A loop serine just ahead of a short helix stands out at this site, a small polar residue among valines and a leucine, with lysines and arginines around the edges. It belongs to a DUF2505 family protein from an Acidimicrobiales bacterium, possibly one domain of it, and the binder is an 83-residue helical miniprotein. Every structure and binding effect here is computed, not measured.

The target sequence: MRFELTSQLALPPDEVVACYTDPDFYARLDGLPNVGEPRVLDRTERGDTVTMRVHYRFTRVLSAGVAKVVDPAKISWVEETEWDRTTCSARSILLPDNYADRFSASAQRLHTAADGGTLRRISGEVRVRFPVVGGKVERAVVEGLEEYLRAEAERVTA

The starting binder: GAEELIELVERLVYEYDADLDDVFFFFMFGDEEKLAKYIGRERVEELRRFEDALDGEEFMRFMRMLLRFMERYEEEQRRRRRQ

Computed backbone of the complex, before any changes:
């Protein structure tokens, strides 16, 4: 399923990038819905490009029925994001710890100066190839991700 | 079994005009409160008992039937709105 989300951020685009490429920023993402426990694994800088690898866990409660099929404690991934400081843009892929044959996601982030801050446009795709296949499962995942990303946007501050 | 659970769900959706997203979120996330406002706690407990009797394979089969029902039901509602 493809998705697109627009958010207004408080900081200008170059400061947004500085925020996401600062390992200490991720400590501010506590208490957000559906996705949590961020842990920065690596920061690699090459010229105007900074690659961040951040580990996350799925934190939403699953039903007893789903828990018979999927272990919630195994739903975790590394987000690998390549930040371009010259364009203030980024590309991300999700690298699942488990169920990698079942789940894939990627996104792009575009940052445009607006209203003293940034208009952030995220566009991406989520694919779920689990035995219960259908647009409803992918839609539920995207809606949870959008909820997380809207709440995360408010943490991008000085 | 899975057949009994899907038949019960279908009856409850038609009888109570329950929101399909609330039904789906009950079976995905265990969200009882939203569904209970449509069908009552007694019916929610009944659904849970049928679900608990399923093993993982039976639950997956039920979920496939649920998604097929939801698609059929939404198509029926679209046709009625065009009339």
């Amino acid at each position: 399923m493809r998705f697109e989300l627009t958010s207004q951020l408080a900081l200008p685009p170059d400061e947004v990038v500085a925020c996401y490429t600062d390992p200490d920023f991720y400590a501010r993402l506590d208490g957000l819905p559906n996705v949590g426990e961020p842990r920065v694994l690596d920061r690699t800088e090459r010229g105007d490009t900074v690659t961040m690898r951040v580990h996350y866990r799925f934190t939403r409660v699953l039903s007893a029925g789903v828990a018979k099929v999927v272990d919630p404690a195994k739903i975790s991934w590394v987000e690998e994001t390549e930040w371009d400081r010259t364009t203030c843009s980024a590309r991300s892929i999700l690298l699942p710890d488990n169920y990698a044959d079942r789940f894939s996601a990627s996104a792009q982030r575009l940052h445009t100066a607006a209203d003293g801050g940034t208009l952030r446009r995220i566009s991406g795709e989520v694919r779920v190839r689990f035995p219960v296949v259908g647009g409803k499962v992918e839609r539920a995942v995207v809606e949870g991700l959008e909820e997380y990303l809207r709440a995360e946007a408010e943490r991008v501050t000085a | 079994g899975a057949e009994e659970l899907i038949e019960l769900v279908e009856r409850l959706v038609y009888e109570y005009d329950a929101d399909l997203d609330d039904v789906f979120f009950f079976f995905m996330f265990g969200d009882e409160e939203k569904l209970a406002k449509y069908i009552g706690r007694e019916r929610v407990e009944e659904l849970r008992r049928f679900e608990d009797a399923l093993d993982g394979e039976e639950f997956m089969r039920f979920m496939r039937m649920l998604l097929r029902f939801m698609e059929r039901y939404e198509e029926e509602q679209r046709r009625r709105r065009r009339q």

The binder's second helix reaches both that serine, Ser63, and a target helix carrying Lys136. Its fourth helix meets the target's Gly65 and Lys68, while its fifth lies across several target valines. Each design is compared with the parent sequence, the best one so far.

Checked in silico, p.Arg82Gly looks like a wash. The binder's Arg82 sits at the far end of the fifth helix, and neither it nor the glycine makes lasting contact with the target. The parent sequence stays.

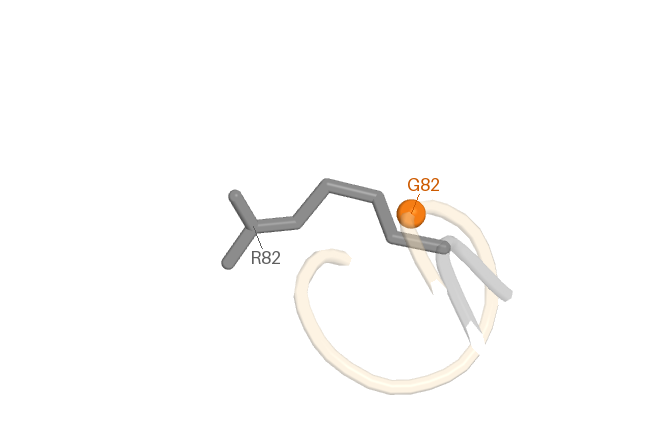
p.Arg82Gly, with no target residue near enough to draw; in the close-ups the old side chain is gray, the new one orange and target residues blue. These views use one predicted model apiece and draw its polar contacts as dashes; the description keeps to bonds found in a majority of the models.

If p.Leu54Pro is made, the binder is predicted to bind far worse. Leu54, in the loop after the binder's fourth helix, hydrogen-bonds through its backbone to the target's Lys68. The variant cannot be placed reliably on the target. Proline restricts the main chain and probably distorts this loop, so leucine stays.

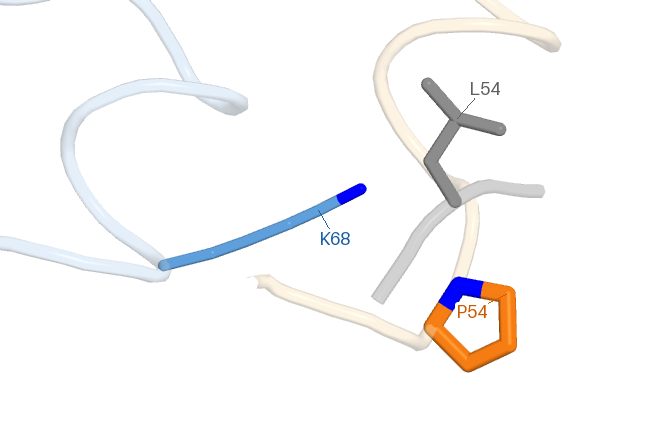
p.Leu54Pro laid onto the parent's pose, with target Lys68.

When p.Phe29Ala is introduced, the modelled complex is weaker. Phe29, just past the binder's second helix, rests against the target's Arg60 and Leu62. With alanine the binding position becomes uncertain, so the mutation is dropped. A methyl group presumably cannot cover the greasy surface that the ring does.

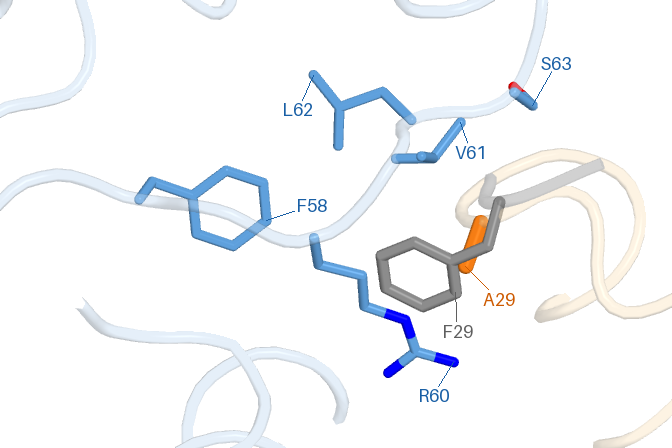
p.Phe29Ala, with target Phe58, Arg60, Val61, Leu62 and Ser63.

Against the parent sequence, p.Arg64Glu wins on predicted affinity. Arg64, on the binder's fifth helix, only grazes the target's Pro131 and Val132, whereas glutamate settles against Val132. The shorter side chain may fit better, and a negative charge may suit a site with several basic residues, though no new salt bridge appears. Glu64 is carried forward.

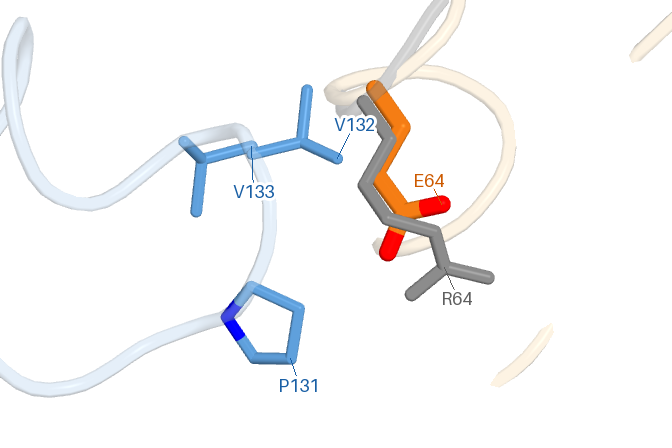
p.Arg64Glu, with target Pro131, Val132 and Val133.

In silico, p.Phe24Lys looks like a downgrade. Phe24, on the binder's second helix, lies against the target's Lys136, but the lysine replacing it just brushes Glu143. The binder's Met28 trades target Val66 for Ala140, its Phe29 leaves Ala140, and its Asp21 loses a salt bridge to Lys136. A flexible positive side chain seems a poor partner for another lysine, and Phe24 stays.

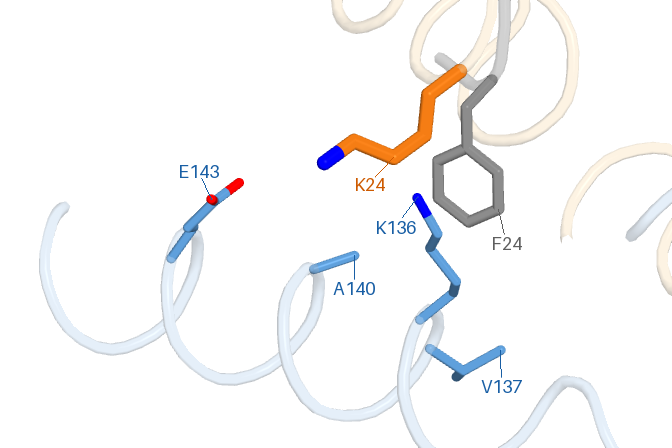
p.Phe24Lys, with target Lys136, Val137, Ala140 and Glu143.

With p.Met28Gln, binding is expected to be far worse. Met28, at the end of the binder's second helix, hydrogen-bonds through its backbone to the target's Ser63 and tucks its side chain against Val66. Glutamine keeps the main-chain pairing but loses the other bond to Ser63 and the valine contact. It is similar in length, so the likely trouble is a polar amide in a hydrophobic spot. The mutation is discarded.

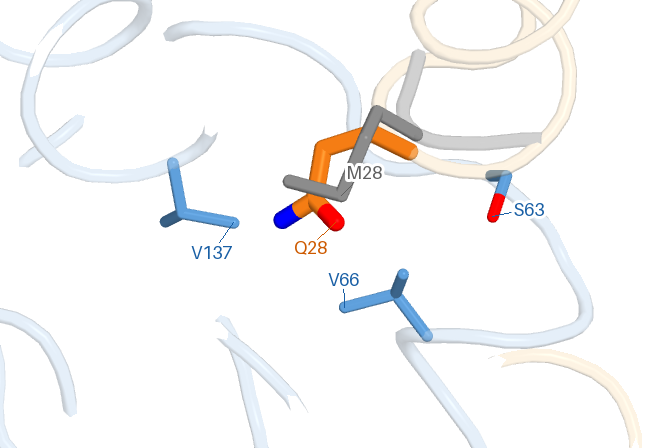
p.Met28Gln, with target Ser63, Val66 and Val137.

Introducing p.Gly30Ala makes the computed complex tighter. Gly30, in the binder's loop after the second helix, hardly reaches the target's Ser63, while alanine packs against Val61. Ser63 also gains a hydrogen bond from the binder's Glu51 and loses one with Met28. The methyl group plausibly fills a small gap and steadies the loop. Ala30 joins Glu64 in the parent sequence.

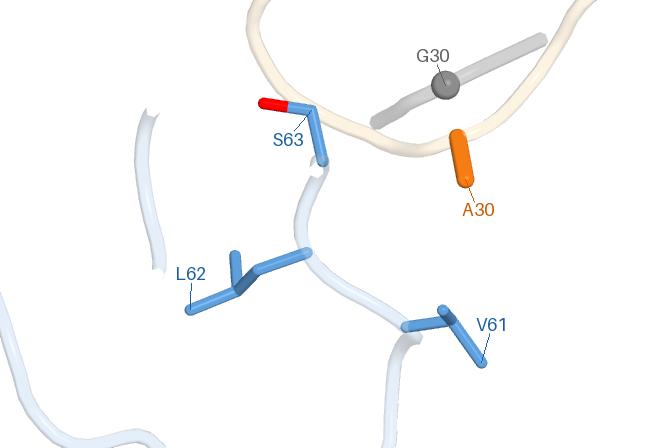
p.Gly30Ala, with target Val61, Leu62 and Ser63.

Against this new parent, p.Glu51Leu loses heavily on predicted affinity. Glu51, on the binder's fourth helix, lies against the target's Gly65 and hydrogen-bonds to its backbone and to Ser63. Leucine keeps only the main-chain bond to Lys68, and a new contact between binder Ala30 and Ser63 does not compensate. A carboxylate suits the exposed NH groups at the start of a helix, which a hydrocarbon cannot satisfy. Glu51 stays.

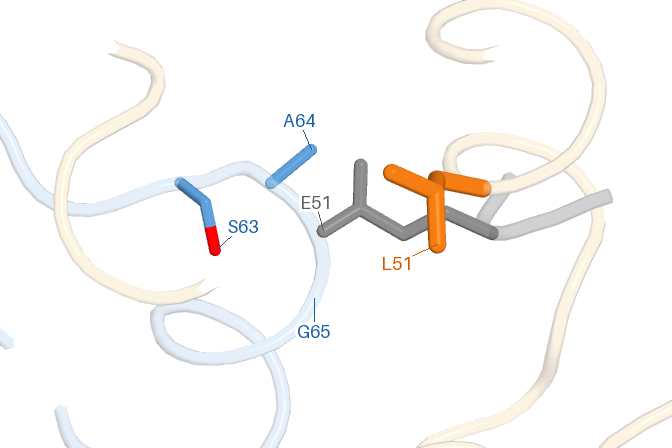
p.Glu51Leu, with target Ser63, Ala64 and Gly65.

Checked computationally, p.Phe59Tyr looks like a step down. Either ring, projecting from the binder's fifth helix, covers the target's Gly65 and Val66. With tyrosine, however, the binder's Glu51 loses its hydrogen bonds to Ser63 and Gly65. The added hydroxyl probably crowds that polar arrangement, and phenylalanine is retained.

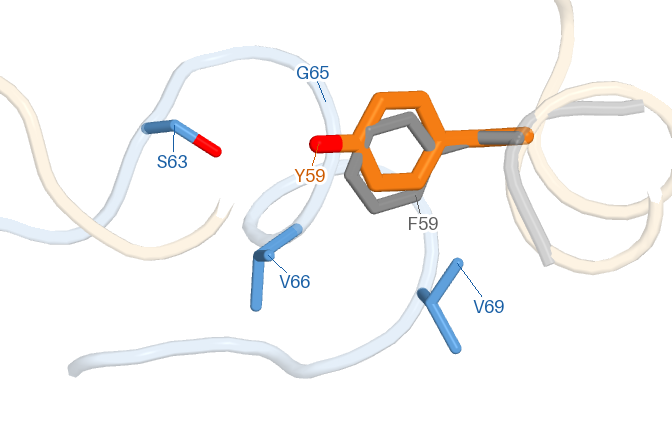
p.Phe59Tyr, with target Ser63, Gly65, Val66 and Val69.

If p.Phe24Tyr is made, the binder is predicted to bind less well. In the current parent, Phe24 touches both Lys136 and Val137 of the target, and tyrosine keeps only Lys136. Taken with the lysine variant, this suggests that the position favors a wholly nonpolar ring. The parent is unchanged.

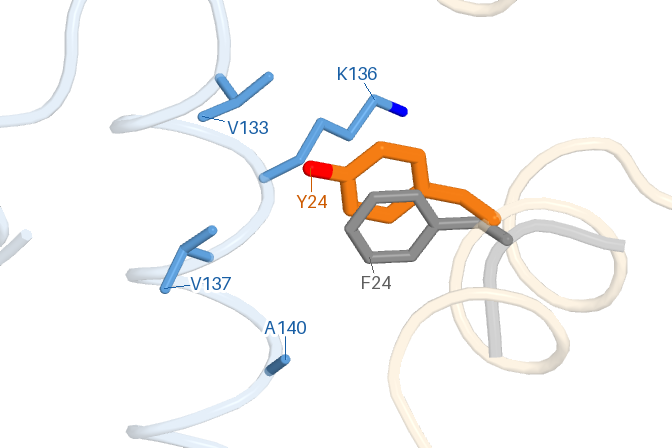
p.Phe24Tyr, with target Val133, Lys136, Val137 and Ala140.

When p.Glu51Lys is introduced, the modelled complex is far weaker. The binder's lysine only skims the target's Ser63 and Ala64, and glutamate's bonds to Ser63, Gly65 and Lys68 all disappear, although binder Ala30 again meets Ser63. Like leucine, lysine cannot accept hydrogen bonds with its side chain, the likely shared problem. It is not kept.

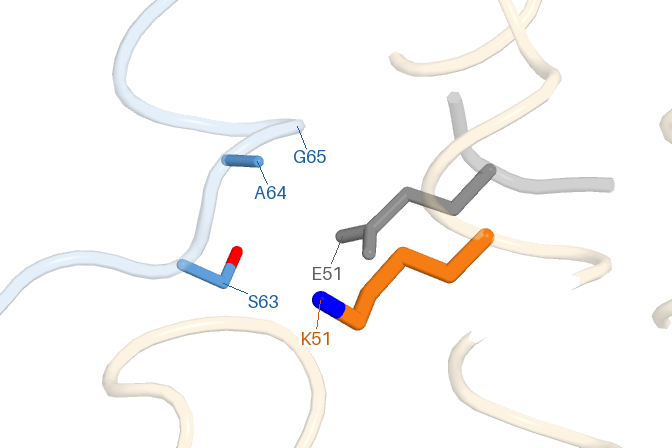
p.Glu51Lys, with target Ser63, Ala64 and Gly65.

Against the parent sequence, p.Glu74Ala roughly ties on predicted affinity. Glu74, on the binder's fifth helix, forms a salt bridge with the target's Lys136, while alanine has no persistent contact. Ion pairs exposed to water often contribute little, which may apply here. The parent keeps Glu74.

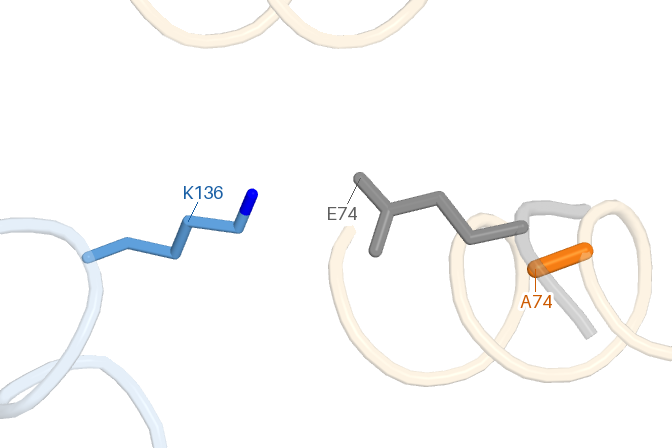
p.Glu74Ala, with target Lys136.

In silico, p.Phe27Gln looks like a large downgrade. Phe27, on the binder's second helix, hydrogen-bonds to the target's Ser63 through its backbone, yet the glutamine variant finds no dependable binding position. That contact alone does not explain the result, since glutamine has the same backbone. The ring may support the binder's own fold, and it stays.

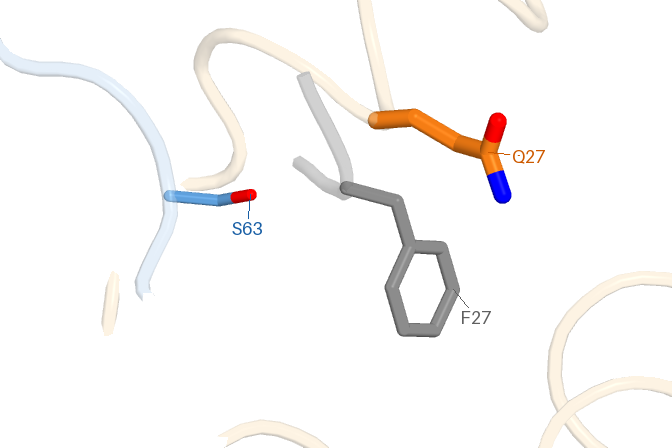
p.Phe27Gln laid onto the parent's pose, with target Ser63.

With p.Asp21Glu, the binder is expected to bind about equally well. Asp21, on the binder's second helix, pairs with the target's Lys136, and the longer glutamate holds no stable contact. As at position 74, losing a single salt bridge to this lysine seems to cost little. Asp21 remains.

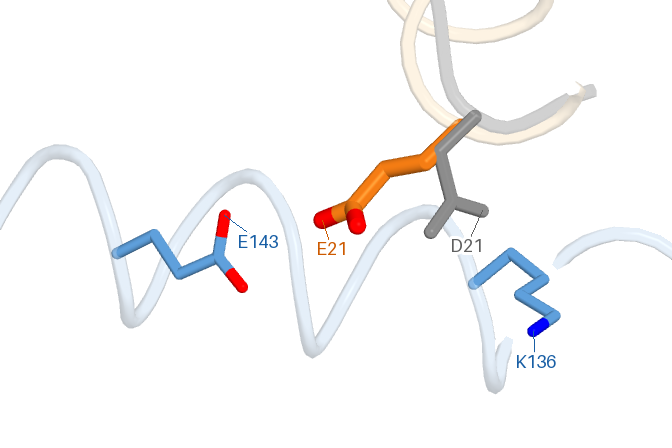
p.Asp21Glu, with target Lys136 and Glu143.

Introducing p.Asp52Glu leaves the computed complex essentially no different. Either residue on the binder's fourth helix bonds to the target's Lys68 through the main chain, which probably explains why side-chain length matters little. Binder Ala30 picks up a contact with Ser63 to no evident benefit, and the parent stands.

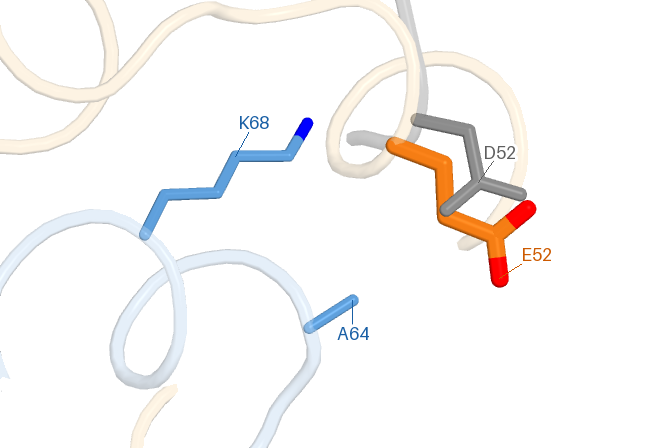
p.Asp52Glu, with target Ala64 and Lys68.

Against the parent sequence, p.Phe25Tyr wins on predicted affinity. Phe25, on the binder's second helix, sits against the target's Ala140. Tyrosine preserves that packing and adds a hydrogen bond to Glu143. Here the hydroxyl has a partner waiting, which probably distinguishes it from the tyrosines at positions 24 and 59. Tyr25 is carried forward.

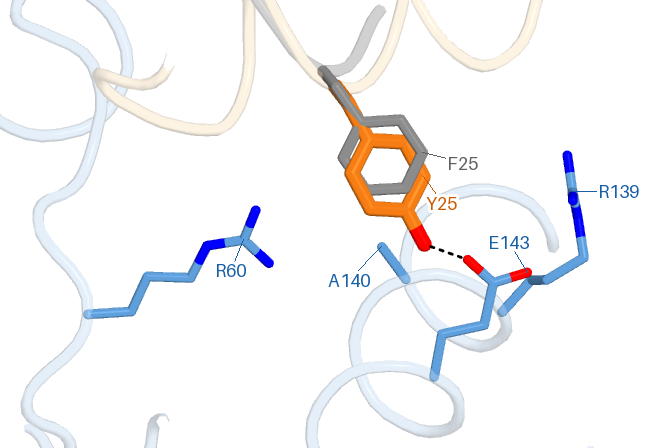
p.Phe25Tyr, with target Arg60, Arg139, Ala140 and Glu143.

The best design overall is p.Phe25Tyr + p.Gly30Ala + p.Arg64Glu, predicted to bind far better than the starting binder, with a confidently modelled interface.

Its sequence: GAEELIELVERLVYEYDADLDDVFYFFMFADEEKLAKYIGRERVEELRRFEDALDGEEFMRFMEMLLRFMERYEEEQRRRRRQ

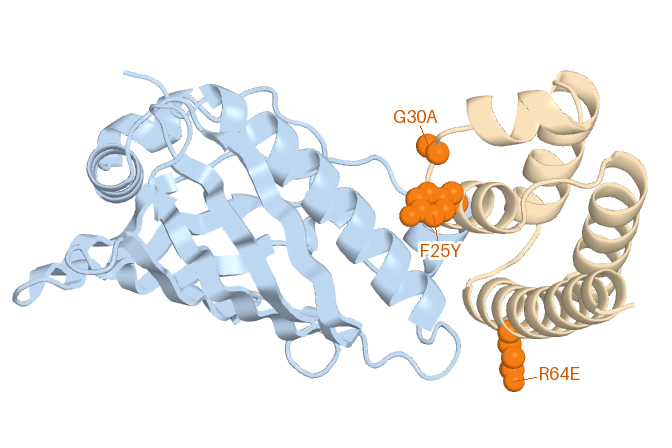
The whole final complex, with the target pale blue, the binder pale orange and the side chains that differ from the start as orange spheres.

The predictions favor a binder that holds the target's Ser63 and Gly65 with hydrogen bonds and surrounds them with nonpolar packing. On the binder, that means glutamate at 51, the backbones of 27 and 28 presented to Ser63, and an undistorted loop at 54 facing Lys68. The packing calls for methionine at 28 and phenylalanine at 24, 29 and 59, with phenylalanine at 27 perhaps as structural support. Binder Met60, Leu67 and Met70 also touch the target but are untested.

Around that core, the predictions favor binder alanine at 30 against target Val61, glutamate at 64 against Val132, and tyrosine at 25 reaching Glu143. The binder's salt bridges from 21 and 74 appear individually dispensable, and positions 52 and 82 tolerate the changes tried. The things to avoid are leucine or lysine at 51, proline at 54, glutamine at 27 or 28, alanine at 29, lysine at 24, and an added hydroxyl on the rings at 24 or 59.